User: The target is the Fe2OG dioxygenase domain-containing protein from Bacteria, possibly one domain of it, and the binder is a 63-residue minibinder.
Target sequence: MPSFNNSPLLDQAASWPGFLSAAECKNLSTLPNSFQPARVKDIAQDRVELRPQERKTQTFSILDTPETHWLYQRLNYVLNELNQRCFRFRIQYFLAPEVLKYEPNGFYAPHTDLGRAELSSRKLSAVTLLSDPQSFSGGELIFYPPQKDLNIAQGTLLLFPAWLIHEVRPVLTGERYSLVTWIHGPCFR
Starting binder sequence: MTKYQKFQFKELMAEAKILYKQLKEAFESNGPDALEEMEDDINELERVIKLLKQIIKAAKEMQ

Structure prediction before any mutation:
Amino acid sequence: MPSFNNSPLLDQAASWPGFLSAAECKNLSTLPNSFQPARVKDIAQDRVELRPQERKTQTFSILDTPETHWLYQRLNYVLNELNQRCFRFRIQYFLAPEVLKYEPNGFYAPHTDLGRAELSSRKLSAVTLLSDPQSFSGGELIFYPPQKDLNIAQGTLLLFPAWLIHEVRPVLTGERYSLVTWIHGPCFR
Amino acid sequence: MTKYQKFQFKELMAEAKILYKQLKEAFESNGPDALEEMEDDINELERVIKLLKQIIKAAKEMQ
């Protein structure tokens, strides 16, 4: 019996294997796009700015269009189901998913995904590896505390609390693509 | 608009509000980096506006 009776995961990631096929991963990472340098949200100051000492990656948003609506429908189903099974947070909506591209030397230093603390509506973060794991080196997604036996396979969606500290180690060779979104709900009381 | 487009639009408007506040603060600071900070904020506002326009276009196509 998988963890249907587990308490909410407060410091752990949950996974949904097979969220995207290898073909879907390739298609999303090759969409026509305008990658932009990703910015950092400063939790204490409610600011959005480039901080190359903290984060070096490129991003573009996947908007809801006739060609991408299937992704929004699948995210809606998987995020709600996985939240119900593992976290049971009150959630309302998710942000436009973003494709992140980490080139060699790309990284994201240890951080949380929380916004402004007293007004934070971010509850959960979702990350899916799009790259073939054999196509790059470095770029490890690492959580604090460590997530035991977490195997980040291509196309597996990871869902974790917004306060869970994590990083992407510098990419050494190749390019690491991932699909990310953030799930919002009422502020914690 | 789809419910996702509505949420995206609302979040982008909120981001634009933050960027306007940042721009205003940089302008009022008269600090040594103020012009560079203002330019960065303006460039990001332009990106946000472009996304808002793209959402409207997509919504019209899905009517």
Every structure and binding effect discussed here is computed; nothing has been measured.
The first candidate combines I18A and E44D. In the baseline, binder Ile18 on helix 1 packs against the target's Asp46 and Arg47, while binder Glu44 on helix 2 packs on the target's Arg39 and forms a salt bridge with it. Gain, loss or no change in predicted binding from I18A plus E44D?

Advisor: A predicted loss, so the baseline stays as it is. Ala18 has no steady contact with the target, and Asp44 keeps the salt bridge to Arg39 but not the packing. Both new side chains are shorter, which probably leaves the target less well covered. The two edits came together, so the loss can't be divided between them.

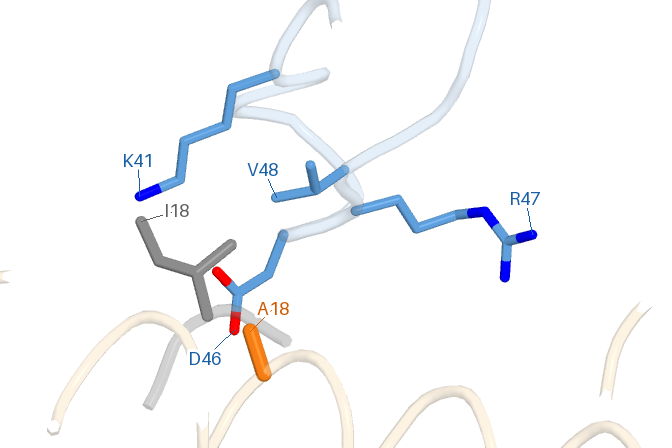
Close-up of I18A, with the old side chain in gray, the new one in orange and the target's Lys41, Asp46, Arg47 and Val48 in blue. In every panel, a dashed line is a polar contact in that particular model; a bond that most other predictions lack is treated as absent in the text.

User: Next, from the same baseline, Y4G with E11D. Binder Tyr4, on helix 1, packs against the target's Asp64, His69, Tyr72 and Phe94; binder Glu11, further along that helix, packs on the target's Leu95. Would one anticipate this candidate to bind the target less well than the baseline?

Advisor: Yes, much weaker binding is predicted, and the baseline is kept. The model finds no binding pose it can trust, so there are no new contacts to read. A likely contributor is Gly4: glycine has no side chain, so nothing replaces the tyrosine ring among those four residues. The part played by E11D is unknown.

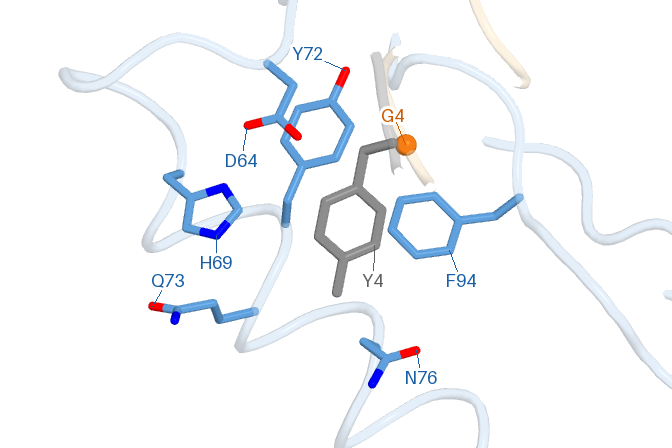
Close-up of Y4G, with the target's Asp64, His69, Tyr72, Gln73, Asn76 and Phe94.

User: Now Q5L and I55N. Binder Gln5 on helix 1 packs on the target's Asp64 and hydrogen-bonds to its backbone. Binder Ile55 on helix 2 packs on the target's Leu63. What's this pair likely to do to binding?

Advisor: Likely diminish it severely, according to the prediction; the baseline doesn't change. Again no reliable pose emerges. Each edit plausibly puts the wrong polarity in place: Leu5 cannot make the hydrogen bond that Gln5 made, and Asn55 sets a polar group against greasy Leu63. Which matters more can't be told from the pair.

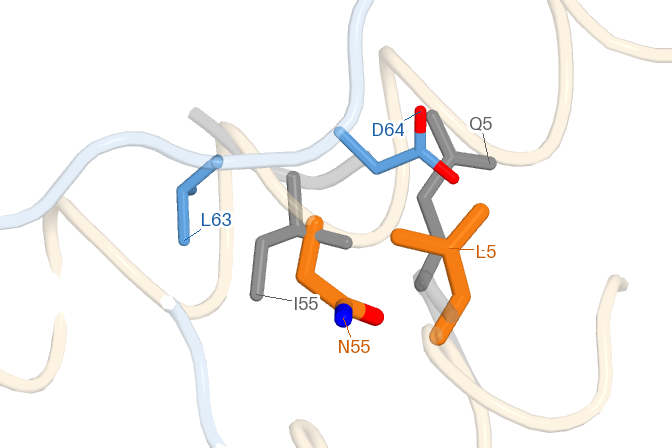
Close-up of Q5L and I55N, with the target's Leu63 and Asp64.

User: Then Q22N with E44Q. Binder Gln22 on helix 1 packs on the target's Arg47 and hydrogen-bonds to the backbone of the target's Val48. Glu44 still has its packing and salt bridge with the target's Arg39. Does this pair leave predicted binding unchanged?

Advisor: Yes, roughly unchanged, and the edits are not carried forward. Asn22 now hydrogen-bonds to Arg47 instead, and Gln44 still packs on Arg39 but, being uncharged, has no salt bridge. Elsewhere, binder Asp40 gains a salt bridge with Arg39 and binder Gln8 a hydrogen bond to the backbone of the target's Asp64, while binder Glu11 loses Leu95 and binder Ile18 loses Asp46. The gains and losses may simply offset each other.

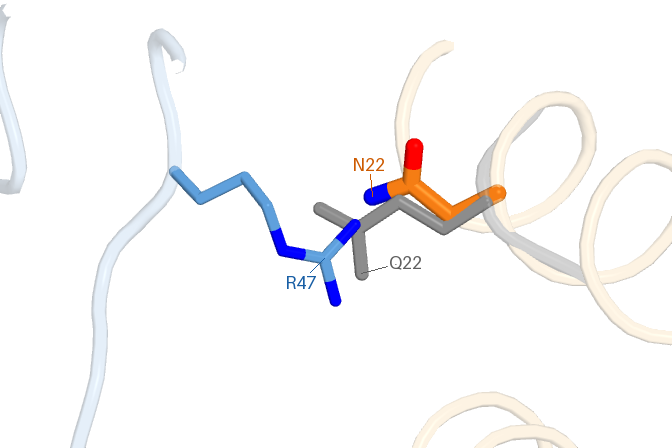
Close-up of Q22N, with the old binder laid onto the new pose, beside the target's Arg47.

User: Back to the same baseline for T2K and F7W. Binder Thr2, in the loop before helix 1, hydrogen-bonds to the target's Asp64, and binder Phe7 on helix 1 packs on the target's Tyr93. Gain, loss or no change expected from the two together?

Advisor: A large predicted loss, with no dependable pose; the baseline stands. Charge offers no ready explanation, since a lysine near acidic Asp64 should be attracted to it. Tryptophan is bulkier than phenylalanine, so crowding near Tyr93 is possible, but the pair doesn't isolate it.

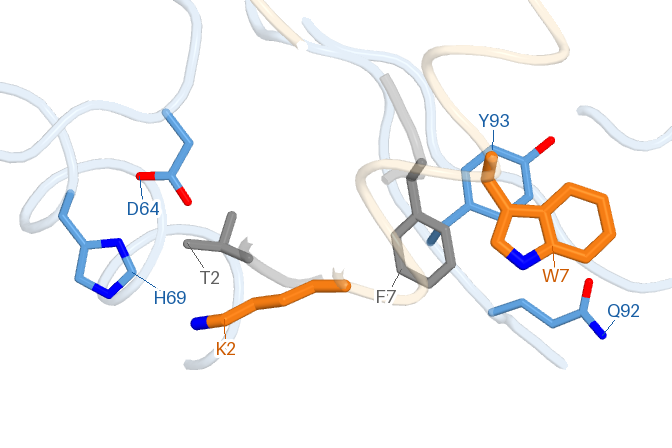
Close-up of T2K and F7W, with the target's Asp64, His69, Gln92 and Tyr93.

User: The next candidate joins L19Y to E44Q. Binder Leu19 on helix 1 makes only marginal contact with the target's Val48, and Glu44 has its usual packing and salt bridge with Arg39. Would one anticipate weaker binding than the baseline's?

Advisor: No; better binding is predicted, and this candidate becomes the baseline. Tyr19 now packs properly on Val48, probably because its larger side chain offers more surface. Gln44 keeps its packing on Arg39 without the salt bridge, though binder Asp40 now makes one there, and Gln8 gains a hydrogen bond to the backbone of Asp64. E44Q also appeared in the roughly neutral pair with Q22N, but neither pair isolates its effect.

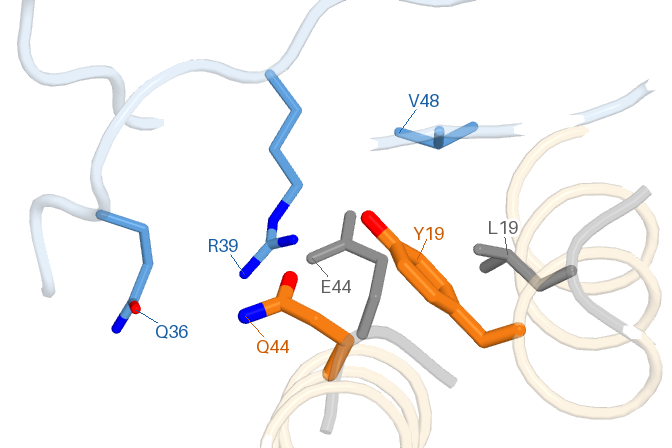
Close-up of L19Y and E44Q, with the target's Gln36, Arg39 and Val48.

User: On that new baseline, Q5K and Y19H. Binder Gln5 packs on Asp64 and hydrogen-bonds to its backbone; the newly placed Tyr19 packs on Val48. What are these edits likely to do to binding?

Advisor: Likely diminish it greatly, on the prediction, so both are dropped. No trustworthy pose is left to show contacts. Lysine's positive charge should suit Asp64, so simple charge doesn't account for the result. Histidine is smaller than tyrosine and may cover Val48 less well, but that is only a guess.

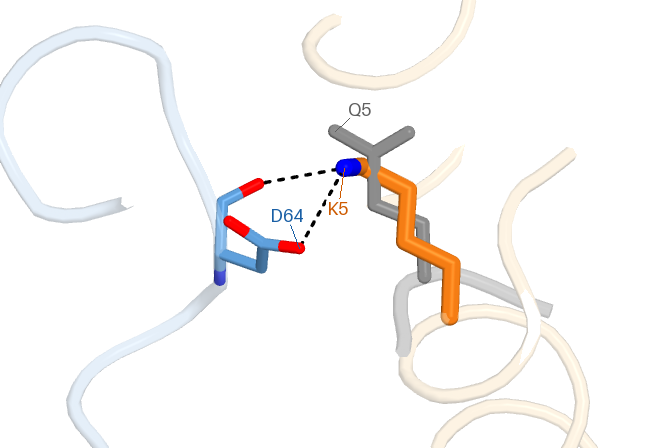
Close-up of Q5K, with the target's Asp64.

User: Now two neighbours on helix 1 change together, Y4L and Q5V. Tyr4 packs on the target's Asp64, His69, Tyr72 and Phe94, and Gln5 has its packing and backbone hydrogen bond at Asp64. Does predicted binding stay unchanged?

Advisor: No, it falls sharply, and the baseline is retained. The model can't place this candidate with confidence. Leu4 is greasy but has no aromatic ring, and Val5 cannot form the hydrogen bond; either deficiency could contribute.

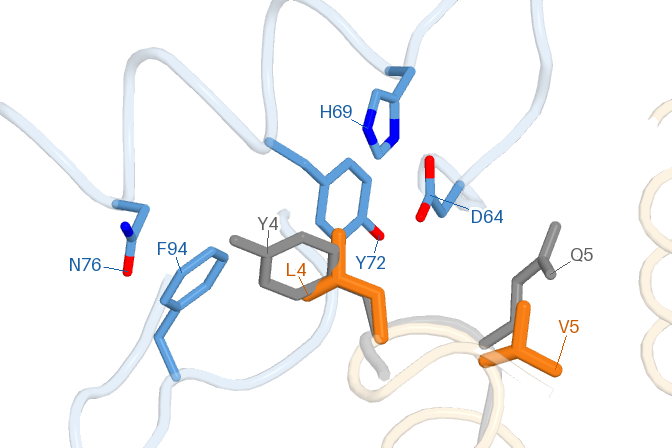
Close-up of Y4L and Q5V, with the variant laid onto the baseline pose, beside the target's Asp64, His69, Tyr72, Asn76 and Phe94.

User: Next, Q8N and I55V. In this baseline, binder Gln8 on helix 1 packs on the target's Leu63 and Ala96 and hydrogen-bonds to both Tyr72 and the backbone of Asp64. Ile55 packs on Leu63. Gain, loss or no change?

Advisor: A predicted gain, and both edits are carried forward. Asn8 gives up Ala96 but keeps Leu63 and both hydrogen bonds, while Val55 still packs on Leu63. Around them, Tyr4 adds packing on the target's Asn76, Tyr19 adds a hydrogen bond to Arg39, and binder Leu51 packs on Leu63. Both replacements are shorter but keep their predecessors' polarity, which may be why the key contacts survive. The credit can't be split.

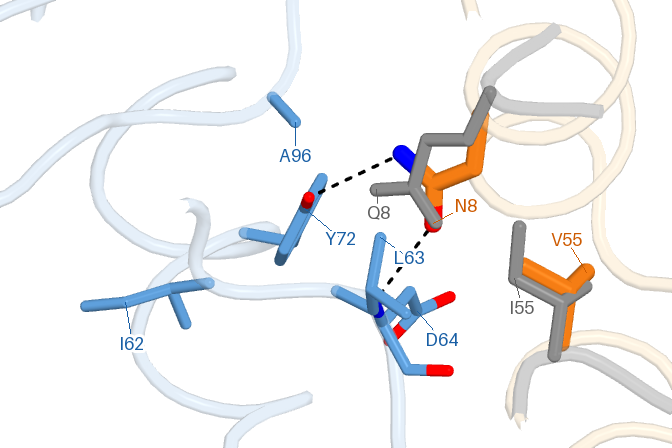
Close-up of Q8N and I55V, with the target's Ile62, Leu63, Asp64, Tyr72 and Ala96.

User: From this updated baseline, Y4I with D40L. Tyr4 packs on the target's Asp64, His69, Tyr72, Asn76 and Phe94, and binder Asp40 on helix 2 has a salt bridge with Arg39. Would the candidate be expected to bind less well than the baseline?

Advisor: Yes, far less well by prediction, so the baseline is unchanged. No credible pose is recovered. Ile4 lacks an aromatic ring, and Leu40 cannot pair with positively charged Arg39. Both are plausible causes, and they are not separated here.

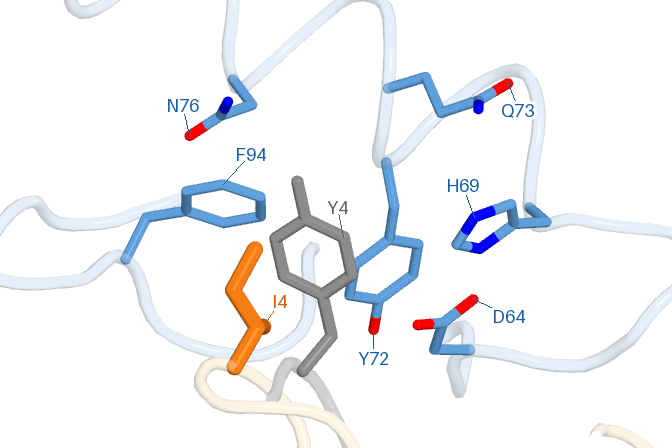
Close-up of Y4I, with the target's Asp64, His69, Tyr72, Gln73, Asn76 and Phe94.

User: Then Y4F and F7V. Tyr4 has the same five packing partners, and Phe7 packs on Tyr93. What's this pair likely to do to binding?

Advisor: Likely enhance it, according to the prediction, and the candidate becomes the baseline. Phe4 packs on all five of the same residues, and Val7 still packs on Tyr93. Tyr4 made no hydrogen bond to the target, so removing its hydroxyl probably costs little. The contacts don't show where the improvement comes from.

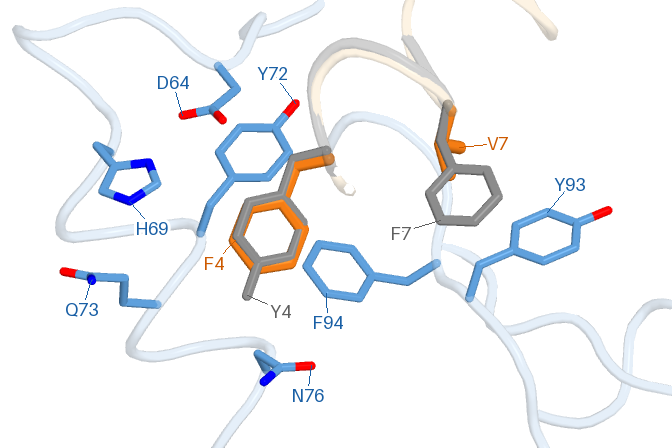
Close-up of Y4F and F7V, with the target's Asp64, His69, Tyr72, Gln73, Asn76, Tyr93 and Phe94.

User: Now F4W and D40N. Phe4 sits against those five target residues, and Asp40 has its salt bridge with Arg39. Does this leave predicted binding unchanged?

Advisor: Yes, about the same, and the baseline is kept. Trp4 holds all five contacts and adds the target's Gln73, as its larger aromatic surface might allow. Asn40, with no charge, makes no steady contact, and the binder's Arg47 loses its hydrogen bond to the target's Gln36. The added packing may offset these losses.

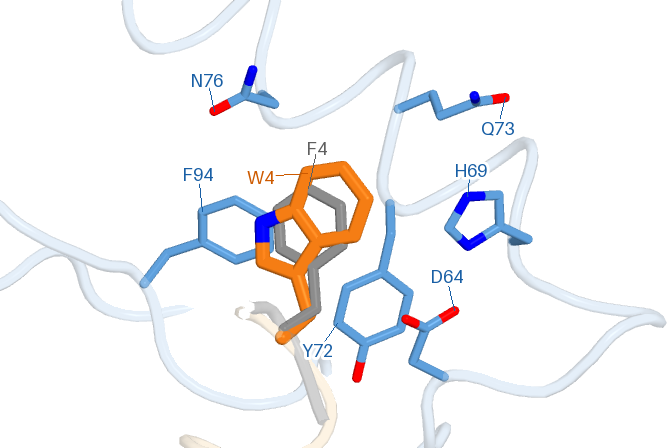
Close-up of F4W, with the target's Asp64, His69, Tyr72, Gln73, Asn76 and Phe94.

User: The next pair is I18V and E61K. Ile18 now packs on the target's Asp46, Arg47 and Val48; binder Glu61, near the end of helix 2, only grazes the target's Pro66. Gain, loss or no change?

Advisor: No real change is predicted, and neither edit is adopted. Val18 keeps all three contacts, presumably because it is still branched and greasy. Lys61 does pack on Pro66, but that brings no clear predicted benefit.

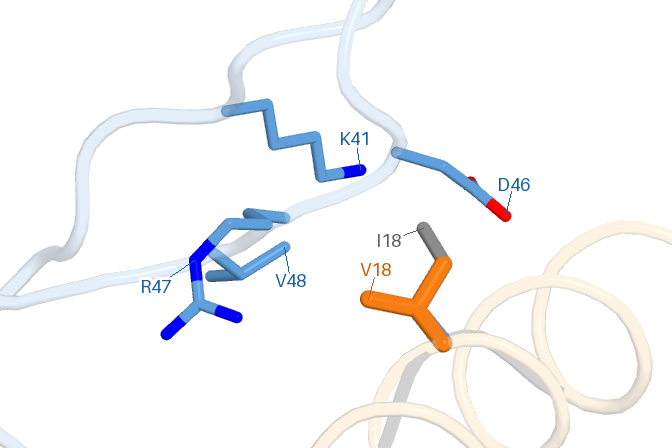
Close-up of I18V, with the target's Lys41, Asp46, Arg47 and Val48.

User: Next come L51F and V55A, both on helix 2, where Leu51 and Val55 each pack on the target's Leu63. Would this candidate be anticipated to bind less well than the baseline?

Advisor: Yes, much weaker binding is predicted, without a convincing pose, and the baseline remains. Phe51 is bulkier than leucine and Ala55 smaller than valine, so the fit around Leu63 may suffer from either change or both.

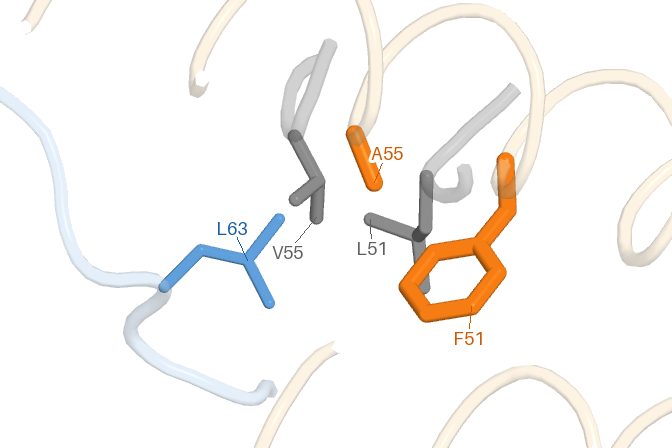
Close-up of L51F and V55A, with the variant laid onto the baseline pose, beside the target's Leu63.

User: And E11Q with R47Y? Glu11 packs on the target's Leu95, and the binder's Arg47, on helix 2, packs on and hydrogen-bonds to the target's Gln36. What are these likely to do to binding?

Advisor: Likely nothing much, on the prediction, so the baseline is left alone. Gln11 keeps Leu95 and adds a hydrogen bond to the backbone of the target's Ala96, whereas Tyr47 packs on Gln36 without the hydrogen bond. One bond gained and one lost may roughly cancel.

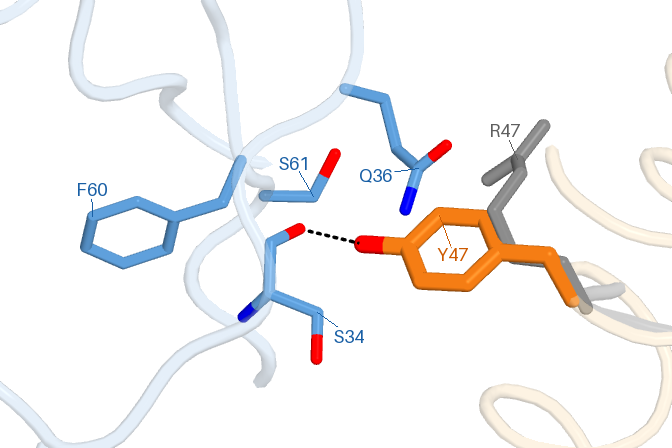
Close-up of R47Y, with the target's Ser34, Gln36, Phe60 and Ser61.

User: Which design is the best overall, and what does this target want from a binder?

Advisor: The best is the baseline set by Y4F plus F7V, which also carries L19Y, E44Q, Q8N and I55V. It is predicted to bind far better than the starting design.
Final binder sequence: MTKFQKVNFKELMAEAKIYYKQLKEAFESNGPDALEEMEDDINQLERVIKLLKQVIKAAKEMQ

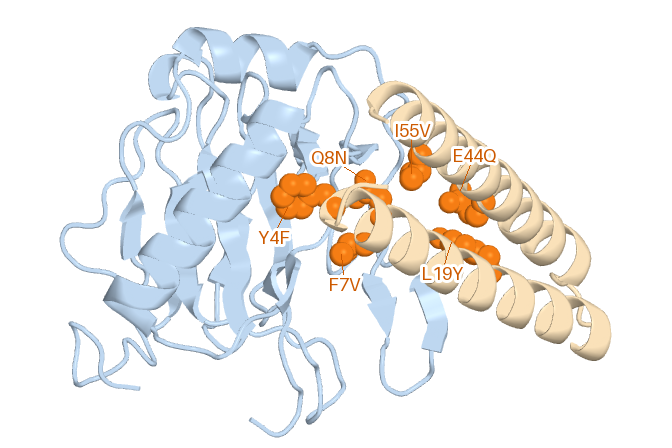
The whole final complex, with the target in pale blue, the binder in pale orange and the side chains that differ from the start as orange spheres.

The predictions favor an aromatic residue at binder position 4, against the target's Asp64, His69, Tyr72, Asn76 and Phe94: Tyr, Phe and Trp all hold there, while every candidate with Gly, Leu or Ile fails. Position 5 is best left as Gln, bonded to the backbone of Asp64; Leu, Lys and Val each appear only in failed pairs. Position 8 wants a short polar amide, Asn in the best design, to reach Tyr72 and that same backbone.

On helix 2, Leu51 and a branched, greasy residue at 55 suit the target's Leu63; avoid Asn or Ala at 55, though both were tested only alongside other edits. Val or Ile serves at 18, where Ala looks too small, and Tyr at 19 covers Val48. At 7, Val or Phe works, and Trp is suspect. Near Arg39, Asp40 offers a salt bridge: Asn is tolerated there in one pair, while Leu appears only in a failed one. Positions 11, 22, 44 and 47 seem more forgiving of polar replacements, but paired edits leave their separate effects uncertain.